Q: Which surface of the target does this antibody cover?

A: It covers a lysine-bearing helix and the neighbouring strands and loops of a type II toxin-antitoxin system HicA family toxin from Methanococcus maripaludis.

Q: The target sequence is: MGNSYKIRKVKSSMKKKGFEEENGGNHLKYYFQDENGNRTSVFTVMSHSWLELKDPYISKISKELNFDDKNQFEKYIECTFSKIDYINVLKKKGILTKE

The starting antibody Fv is: VH: EVQLVESGGGLVQPGGSLRLSCAASGYTFILYDIHWVRQAPGKGLEWIGGIDPLDGRTIFSPKFKGRFTISADTSKNTAYLQMNSLRAEDTAVYYCARARRGRGFDYWGQGTLVTVSS VL: DIQMTQSPSSLSASVGDRVTITCRASSSSRSIFVHWYQQKPGKAPKLLIYSNNILQSGVPSRFSGSRSGTDFTLTISSLQPEDFATYYCQQGDNSTDTLTFGQGTKVEIK

This is the structural model for those sequences.
Amino acid sequence: MGNSYKIRKVKSSMKKKGFEEENGGNHLKYYFQDENGNRTSVFTVMSHSWLELKDPYISKISKELNFDDKNQFEKYIECTFSKIDYINVLKKKGILTKE
Amino acid sequence: EVQLVESGGGLVQPGGSLRLSCAASGYTFILYDIHWVRQAPGKGLEWIGGIDPLDGRTIFSPKFKGRFTISADTSKNTAYLQMNSLRAEDTAVYYCARARRGRGFDYWGQGTLVTVSS
Amino acid sequence: DIQMTQSPSSLSASVGDRVTITCRASSSSRSIFVHWYQQKPGKAPKLLIYSNNILQSGVPSRFSGSRSGTDFTLTISSLQPEDFATYYCQQGDNSTDTLTFGQGTKVEIK
């Protein structure tokens, strides 16, 4: 499919896969919670005014969330890249501990 | 290699204006924020504000009361700090720095000196 | 806005000493994450630690960071001659939050 996703799907996918939504005024912040439920510094923001997410914002968010590339983040939105897969990426990059 | 190069510093009279430039290279400009940080002689680091070059959104330290503005030109991979109504206490080295959420300021320019003196 | 109170303002230590520098946040929010910078005279700051405890690429492992409540700590486990510098903490990220630096800690090697 193309490079555009309904923002509602993106938000839903992120919350399903370990992100917690926090109100940040004009924006919503999404923080990843680690395996113990502790907040990490892995976060991004979503504008309330967006109806869809598309490039270059897909690329920017992908980089902020430490995906290897835009395609990996798109698989995460489409639920073909699991929460476990994502945790492993973060562990490989040293952002989460390998305990 | 990532580089940030500030320019436009110099001597300016109180009440004057000055525009600083931050030329970026070695990375995709719109994927990172640019921030301005200053350091008065013998003093600590002071955050001024930042810009997301992708949509032009800015945020500022409340201290600067709209005297300073930040803009970016994505066709030139350059961010700008416009400083107006300058005062002696604005004398400092001005840095630009690249930022990504959760990662702090990973690359800094060399700084450009602004001196506000009669 | 969140204030970061950094201590001590300066210290002197010998090569091989363990050095600890602390920043205290004025708020206990779990959304506060602290980055640490080293600055040598005449140079721009250099990122050492981001997000409390993650080592920036190329930074020696003698540097570490931690958090306890509102206290954020930078530790140098065995001070080296090249660690003579001023250290700053910084909280906040990107264009959605205001950012603040601590006042700095000057480390002198004897």

How should I read the comparisons?

A: The structures, and every gain, loss or tie in binding, are computed rather than measured. Each candidate is compared with the current lead, the best design so far. Numbering is sequential along each chain, and residues without a chain name are the target's.

Q: Heavy-chain L54 rests against P56, Y57 and K60 on the helix. How would binding shift with L54→I?

A: It would probably strengthen, making this the current lead. Isoleucine keeps those contacts, and heavy-chain D52 gains a hydrogen bond to Y57. Branching nearer the backbone may fit the helix better.

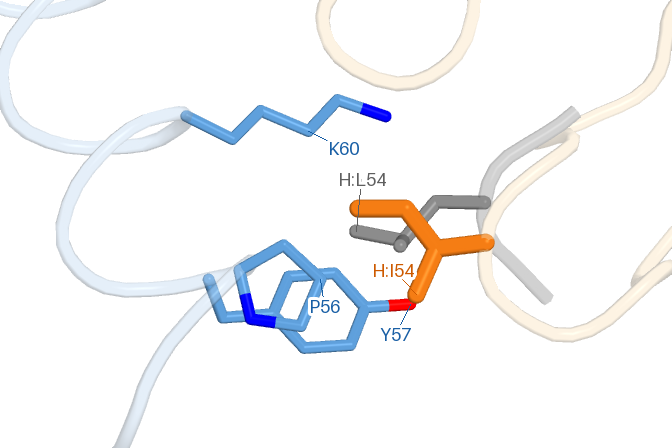
Heavy-chain L54→I beside P56, Y57 and K60, with the old side chain gray, the new one orange and target residues blue. Each close-up shows one of several predicted models, with close polar atoms joined by dashes; the description keeps to bonds found in a majority of the models.

Q: Light-chain N94, in CDR-L3, grazes F43. Does N94→I help or hurt?

A: It is predicted to hurt. Isoleucine finds no steady partner, and neighbouring contacts disappear, including the salt bridge from light-chain D97 to K29, which may explain the loss.

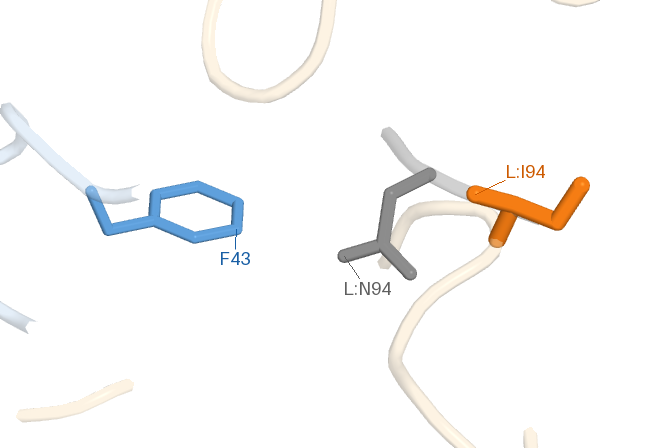
Light-chain N94→I near F43.

Q: Heavy-chain R101 pairs with E64 and lies on F43 and V45, heavy-chain G102 skims S41 and F43, and light-chain R30 pairs with E20. What is the impact of heavy-chain R101→H and G102→L with light-chain R30→N?

A: Predicted binding strength falls sharply. The asparagine hydrogen-bonds to R39, but histidine and leucine hardly reach the target. Losing both salt bridges could contribute, as could replacing glycine.

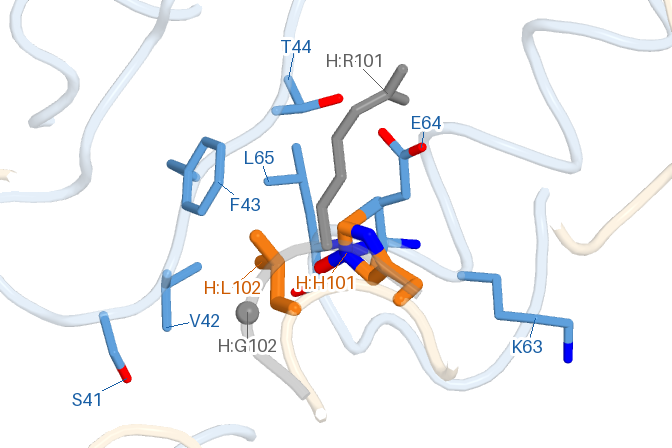
Heavy-chain R101→H and G102→L near S41, F43 and E64.

Q: Light-chain S31, in CDR-L1, hydrogen-bonds to E22 and R39. What is the expected outcome of S31→R?

A: Probably diminished binding. Arginine forms a salt bridge with E22 but sits close to K29 and R39, where repulsion may outweigh that gain.

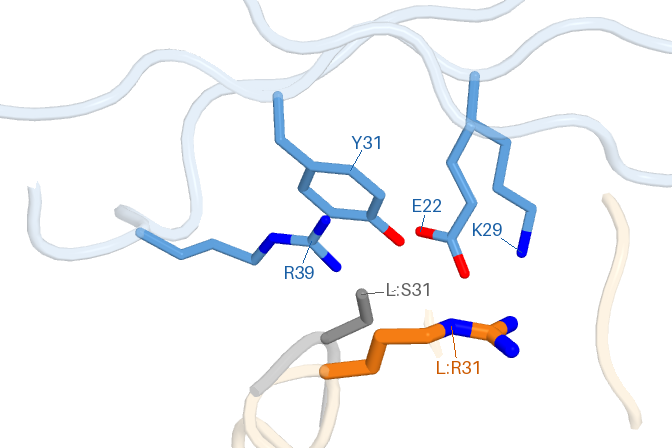
Light-chain S31→R among E22, K29, Y31 and R39.

Q: Heavy-chain R100 hydrogen-bonds to the K63 backbone. How would binding shift with heavy-chain R100→Y and R101→Q plus light-chain S31→Y, which also replace partners of E64 and E22?

A: It would likely weaken. All three still touch the target, but the backbone bond and the E64 salt bridge vanish. Packing may be a poor substitute, though no single edit can be blamed.

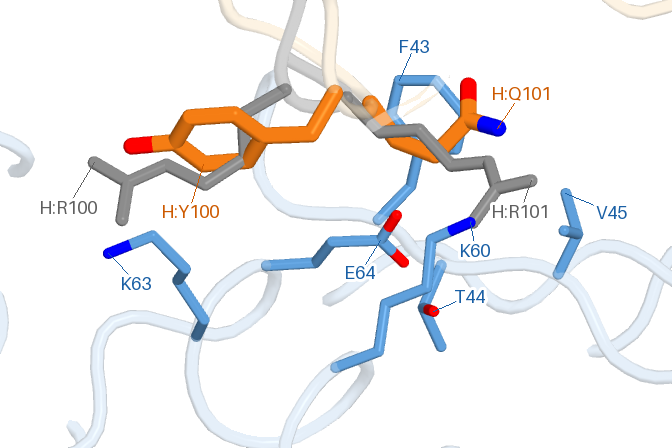
Heavy-chain R100→Y and R101→Q near F43, K63 and E64.

Q: Heavy-chain L31, in CDR-H1, lies against S59 and K60. Does L31→Y help or hurt?

A: Neither, by prediction, so the current lead stays. Tyrosine also reaches K63, without evident benefit.

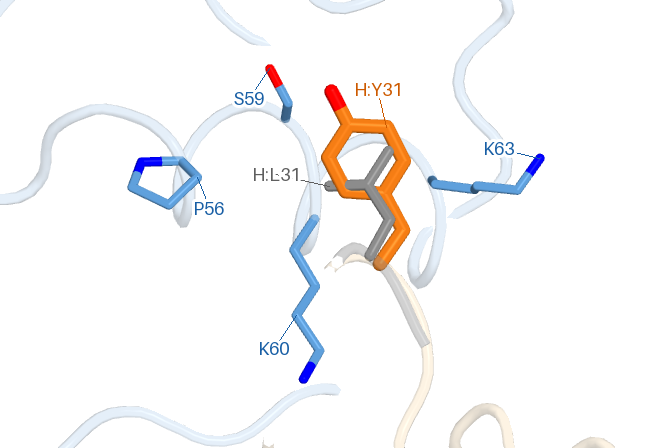
Heavy-chain L31→Y beside S59, K60 and K63.

Q: Heavy-chain R103, in CDR-H3, hydrogen-bonds to N66. What impact does R103→H have?

A: Computed binding is essentially unaffected, and arginine stays. Histidine makes the same bond, suggesting that a full positive charge is unnecessary here.

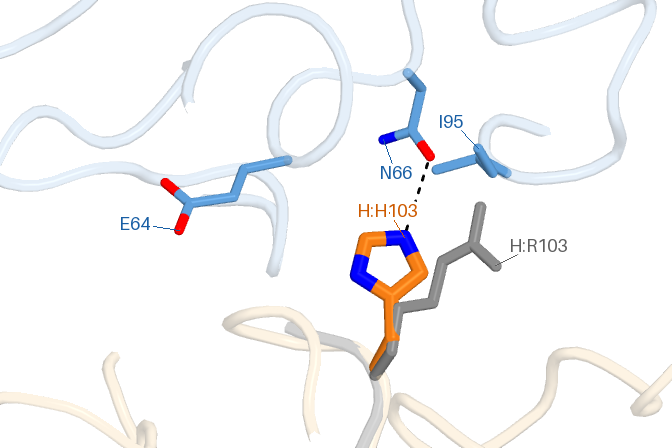
Heavy-chain R103→H near E64, N66 and I95.

Q: Heavy-chain D52 and D55 hydrogen-bond to Y57, the former also pairing with K60, while light-chain D97 pairs with K29. What is expected from heavy-chain D52→L and D55→S with light-chain D97→S?

A: Probably much weaker binding. The antibody cannot be placed reliably, so its contacts are unknown. Removing acidic partners of the target's lysines is a plausible cause.

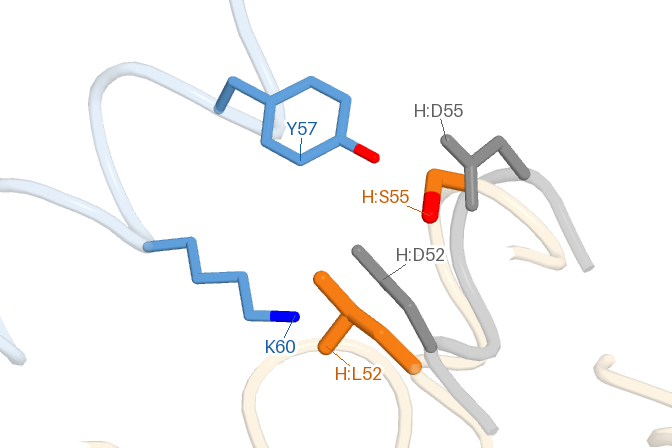
Heavy-chain D52→L and D55→S near Y57 and K60, laid onto the earlier pose.

Q: Light-chain Y50, in the framework, has no stable contact. How would binding shift with Y50→F?

A: It would probably not shift, and the edit is dropped. Phenylalanine touches I95, but neither that contact nor the missing hydroxyl seems to matter much.

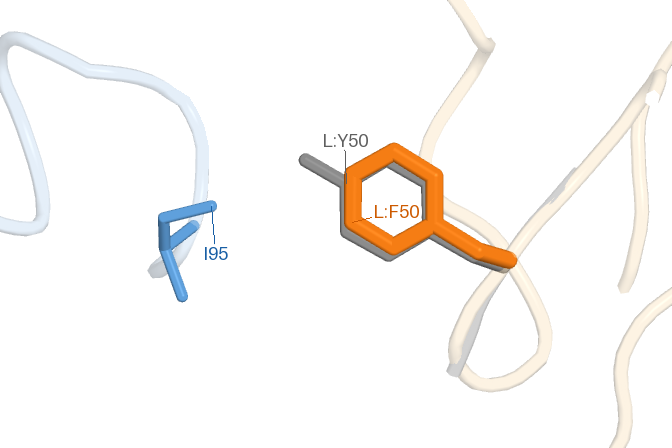
Light-chain Y50→F beside I95.

Q: Heavy-chain Y32 leans on K63. Does Y32→R help or hurt?

A: It hurts badly in the prediction, leaving no trustworthy arrangement of the complex. A positive charge facing K63 may be repelled.

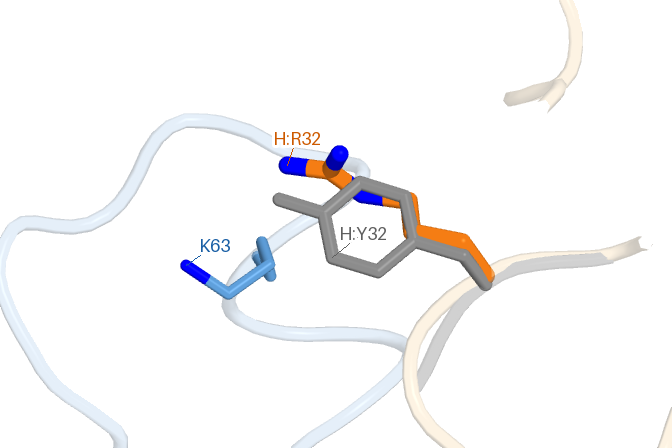
Heavy-chain Y32→R near K63, laid onto the earlier pose.

Q: Heavy-chain L31 and Y32 touch the helix, and heavy-chain D33 forms a salt bridge with K60. What is the impact of L31→Y, Y32→D and D33→F together?

A: Predicted binding strength increases, and all three enter the current lead. Tyrosine spans S59, K60 and K63, aspartate has no steady partner, and phenylalanine only brushes K60 and E64. With that salt bridge and hydrogen bonds to Y57 and K63 lost, the contacts do not explain the gain. The tyrosine edit alone is neutral.

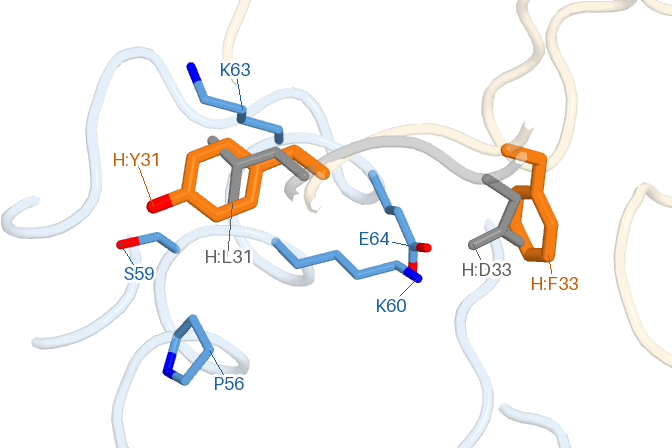
Heavy-chain L31→Y and D33→F near S59, K60, K63 and E64.

Q: Light-chain N94 now has no lasting contact. What is expected from N94→I in this setting?

A: Probably unchanged binding, so it is not adopted. Isoleucine again finds no partner, although light-chain T96 gains a hydrogen bond to K29. The edit's cost apparently depends on its surroundings.

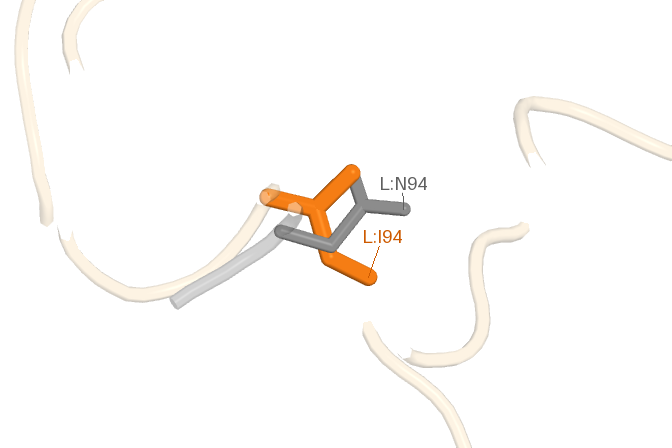
Light-chain N94→I, with no target residue close enough to draw.

Q: Heavy-chain G102 sits just within reach of S41 and F43. How would binding shift with G102→L alone?

A: It would likely weaken greatly, and no dependable placement emerges. Leucine may crowd the target or disturb a CDR-H3 shape that needs glycine.

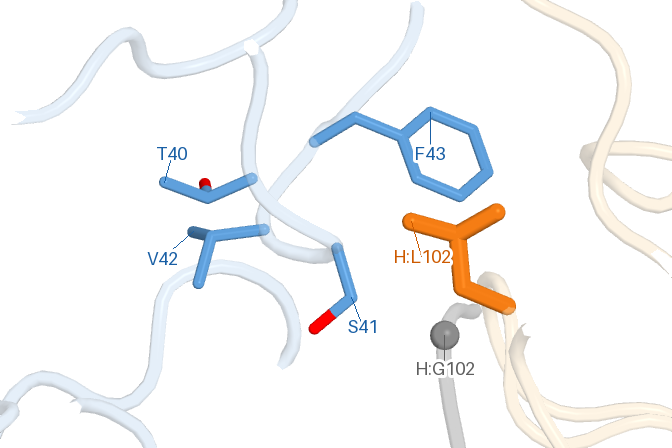
Heavy-chain G102→L near T40, S41, V42 and F43.

Q: Heavy-chain I54 touches the helix, heavy-chain R101 pairs with E64, and light-chain S29 has no steady partner. Do heavy-chain I54→L and R101→M with light-chain S29→D help or hurt?

A: They are predicted to hurt greatly. Leucine keeps the helix contacts and aspartate stays unengaged. Methionine covers F43, T44, V45 and E64 but cannot form the salt bridge, and light-chain D93 loses its own to K29. Those losses and undoing the earlier isoleucine edit may all contribute.

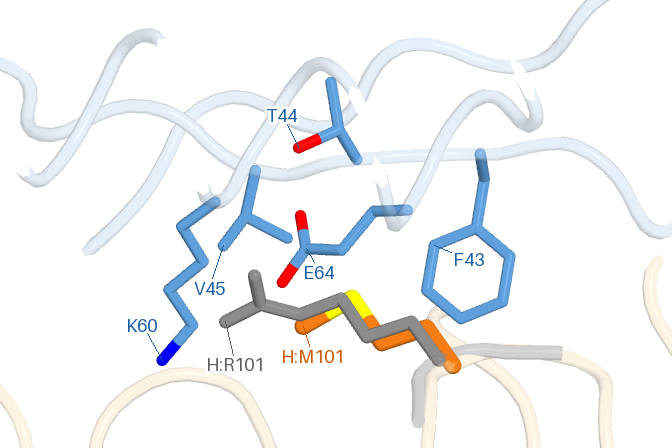
Heavy-chain R101→M beside F43, T44, V45 and E64.

Q: What is the impact of heavy-chain I54→W, where isoleucine meets P56, Y57 and K60?

A: Modelled binding strength decreases. Tryptophan touches the same residues and contacts appear elsewhere, so lost contacts are no explanation. The site may simply suit isoleucine's compact shape.

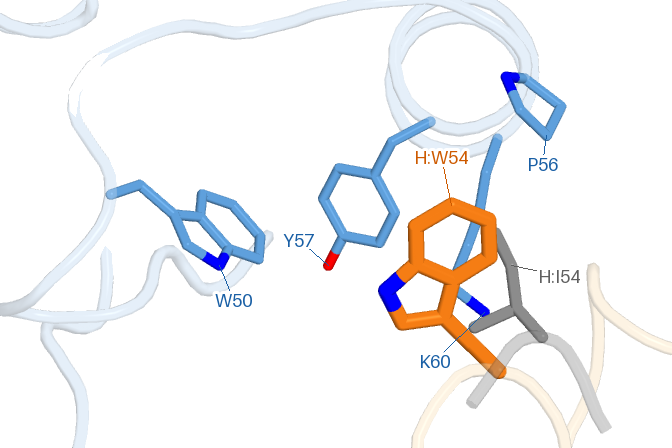
Heavy-chain I54→W near W50, P56, Y57 and K60.

Q: Heavy-chain F33 and G102 only skim the target, while light-chain F33 lies on R39, T40 and S41. What is expected from heavy-chain F33→L and G102→S with light-chain F33→W?

A: Probably greatly diminished binding, with a complex too uncertain to read. Extra bulk near S41 could be responsible, but the edits cannot be separated.

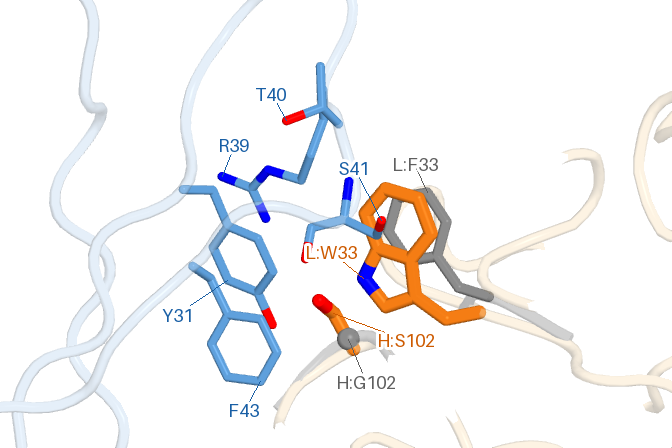
Light-chain F33→W and heavy-chain G102→S near R39, T40, S41 and F43, laid onto the earlier pose.

Q: Light-chain D93 pairs with K29 and touches F43, while light-chain N94 is unengaged. How would binding shift with D93→N and N94→I?

A: It would probably strengthen, and both join the current lead. Asparagine lets go of the target, while isoleucine nestles against Y31, R39 and F43, its backbone hydrogen-bonding to K29 and Y31. Since isoleucine alone brings no gain, changing its neighbour may let the loop settle differently. The asparagine's effect alone is unknown.

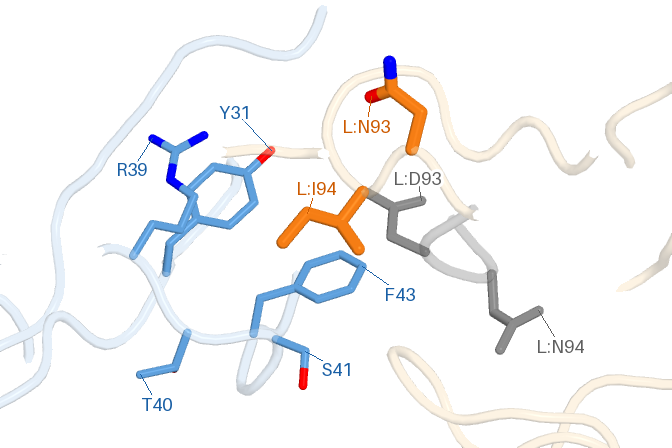
Light-chain D93→N and N94→I near Y31, R39 and F43, with the earlier binder laid onto this candidate's pose.

Q: Heavy-chain R57 lies against H27 and hydrogen-bonds to it, and heavy-chain G102 grazes S41 and F43. What is the impact of R57→T with G102→A?

A: Predicted binding strength decreases. Alanine meets F43, but threonine loses H27. Either that loss or the replacement of glycine could be responsible.

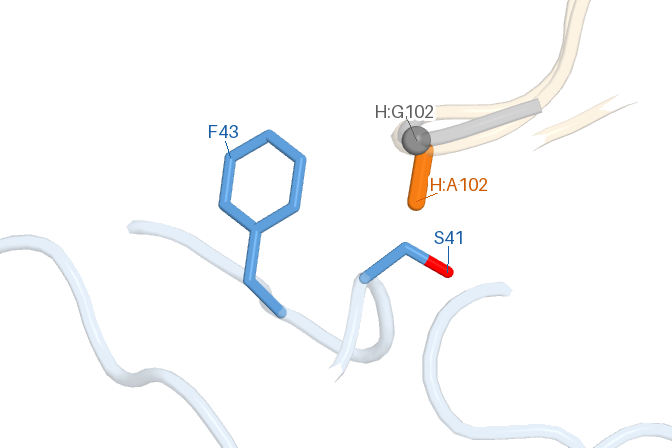
Heavy-chain G102→A beside S41 and F43.

Q: Which design comes out best overall?

A: The one carrying heavy-chain L31→Y, Y32→D, D33→F and L54→I with light-chain D93→N and N94→I. It is predicted to bind far better than the start, with a confidently modelled interface.

Its sequence is: VH: EVQLVESGGGLVQPGGSLRLSCAASGYTFIYDFIHWVRQAPGKGLEWIGGIDPIDGRTIFSPKFKGRFTISADTSKNTAYLQMNSLRAEDTAVYYCARARRGRGFDYWGQGTLVTVSS VL: DIQMTQSPSSLSASVGDRVTITCRASSSSRSIFVHWYQQKPGKAPKLLIYSNNILQSGVPSRFSGSRSGTDFTLTISSLQPEDFATYYCQQGNISTDTLTFGQGTKVEIK

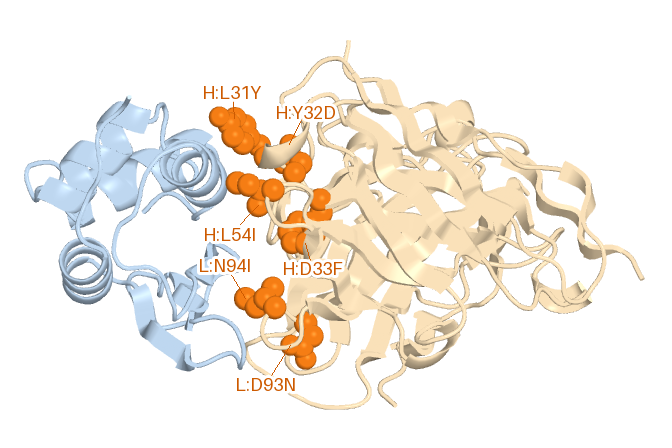
The whole final complex, with the target pale blue, the binder pale orange and side chains that differ from the start as orange spheres.

Q: What does this target want from a binder?

A: Along the helix, the predictions favor heavy-chain I54 over leucine or tryptophan, acidic heavy-chain D52 facing K60, and heavy-chain Y31, D32 and F33 as a set. In the centre, they favor flexible heavy-chain G102 beside heavy-chain R101, whose long, charged side chain covers the F43 strand and pairs with E64, though the evidence for that arginine and for heavy-chain D52 comes from combined edits.

Across the strands and loops, they favor hydrophobic light-chain I94 accompanied by light-chain N93, and a small polar light-chain S31. The best design also keeps salt bridges from light-chain R30 to E20 and E22 and from light-chain D97 to K29, plus heavy-chain R57 against H27.

They disfavor arginine at heavy-chain position 32 or light-chain position 31, bulk at heavy-chain position 102, and removing several salt bridges at once. An extra contact alone does not ensure better predicted binding.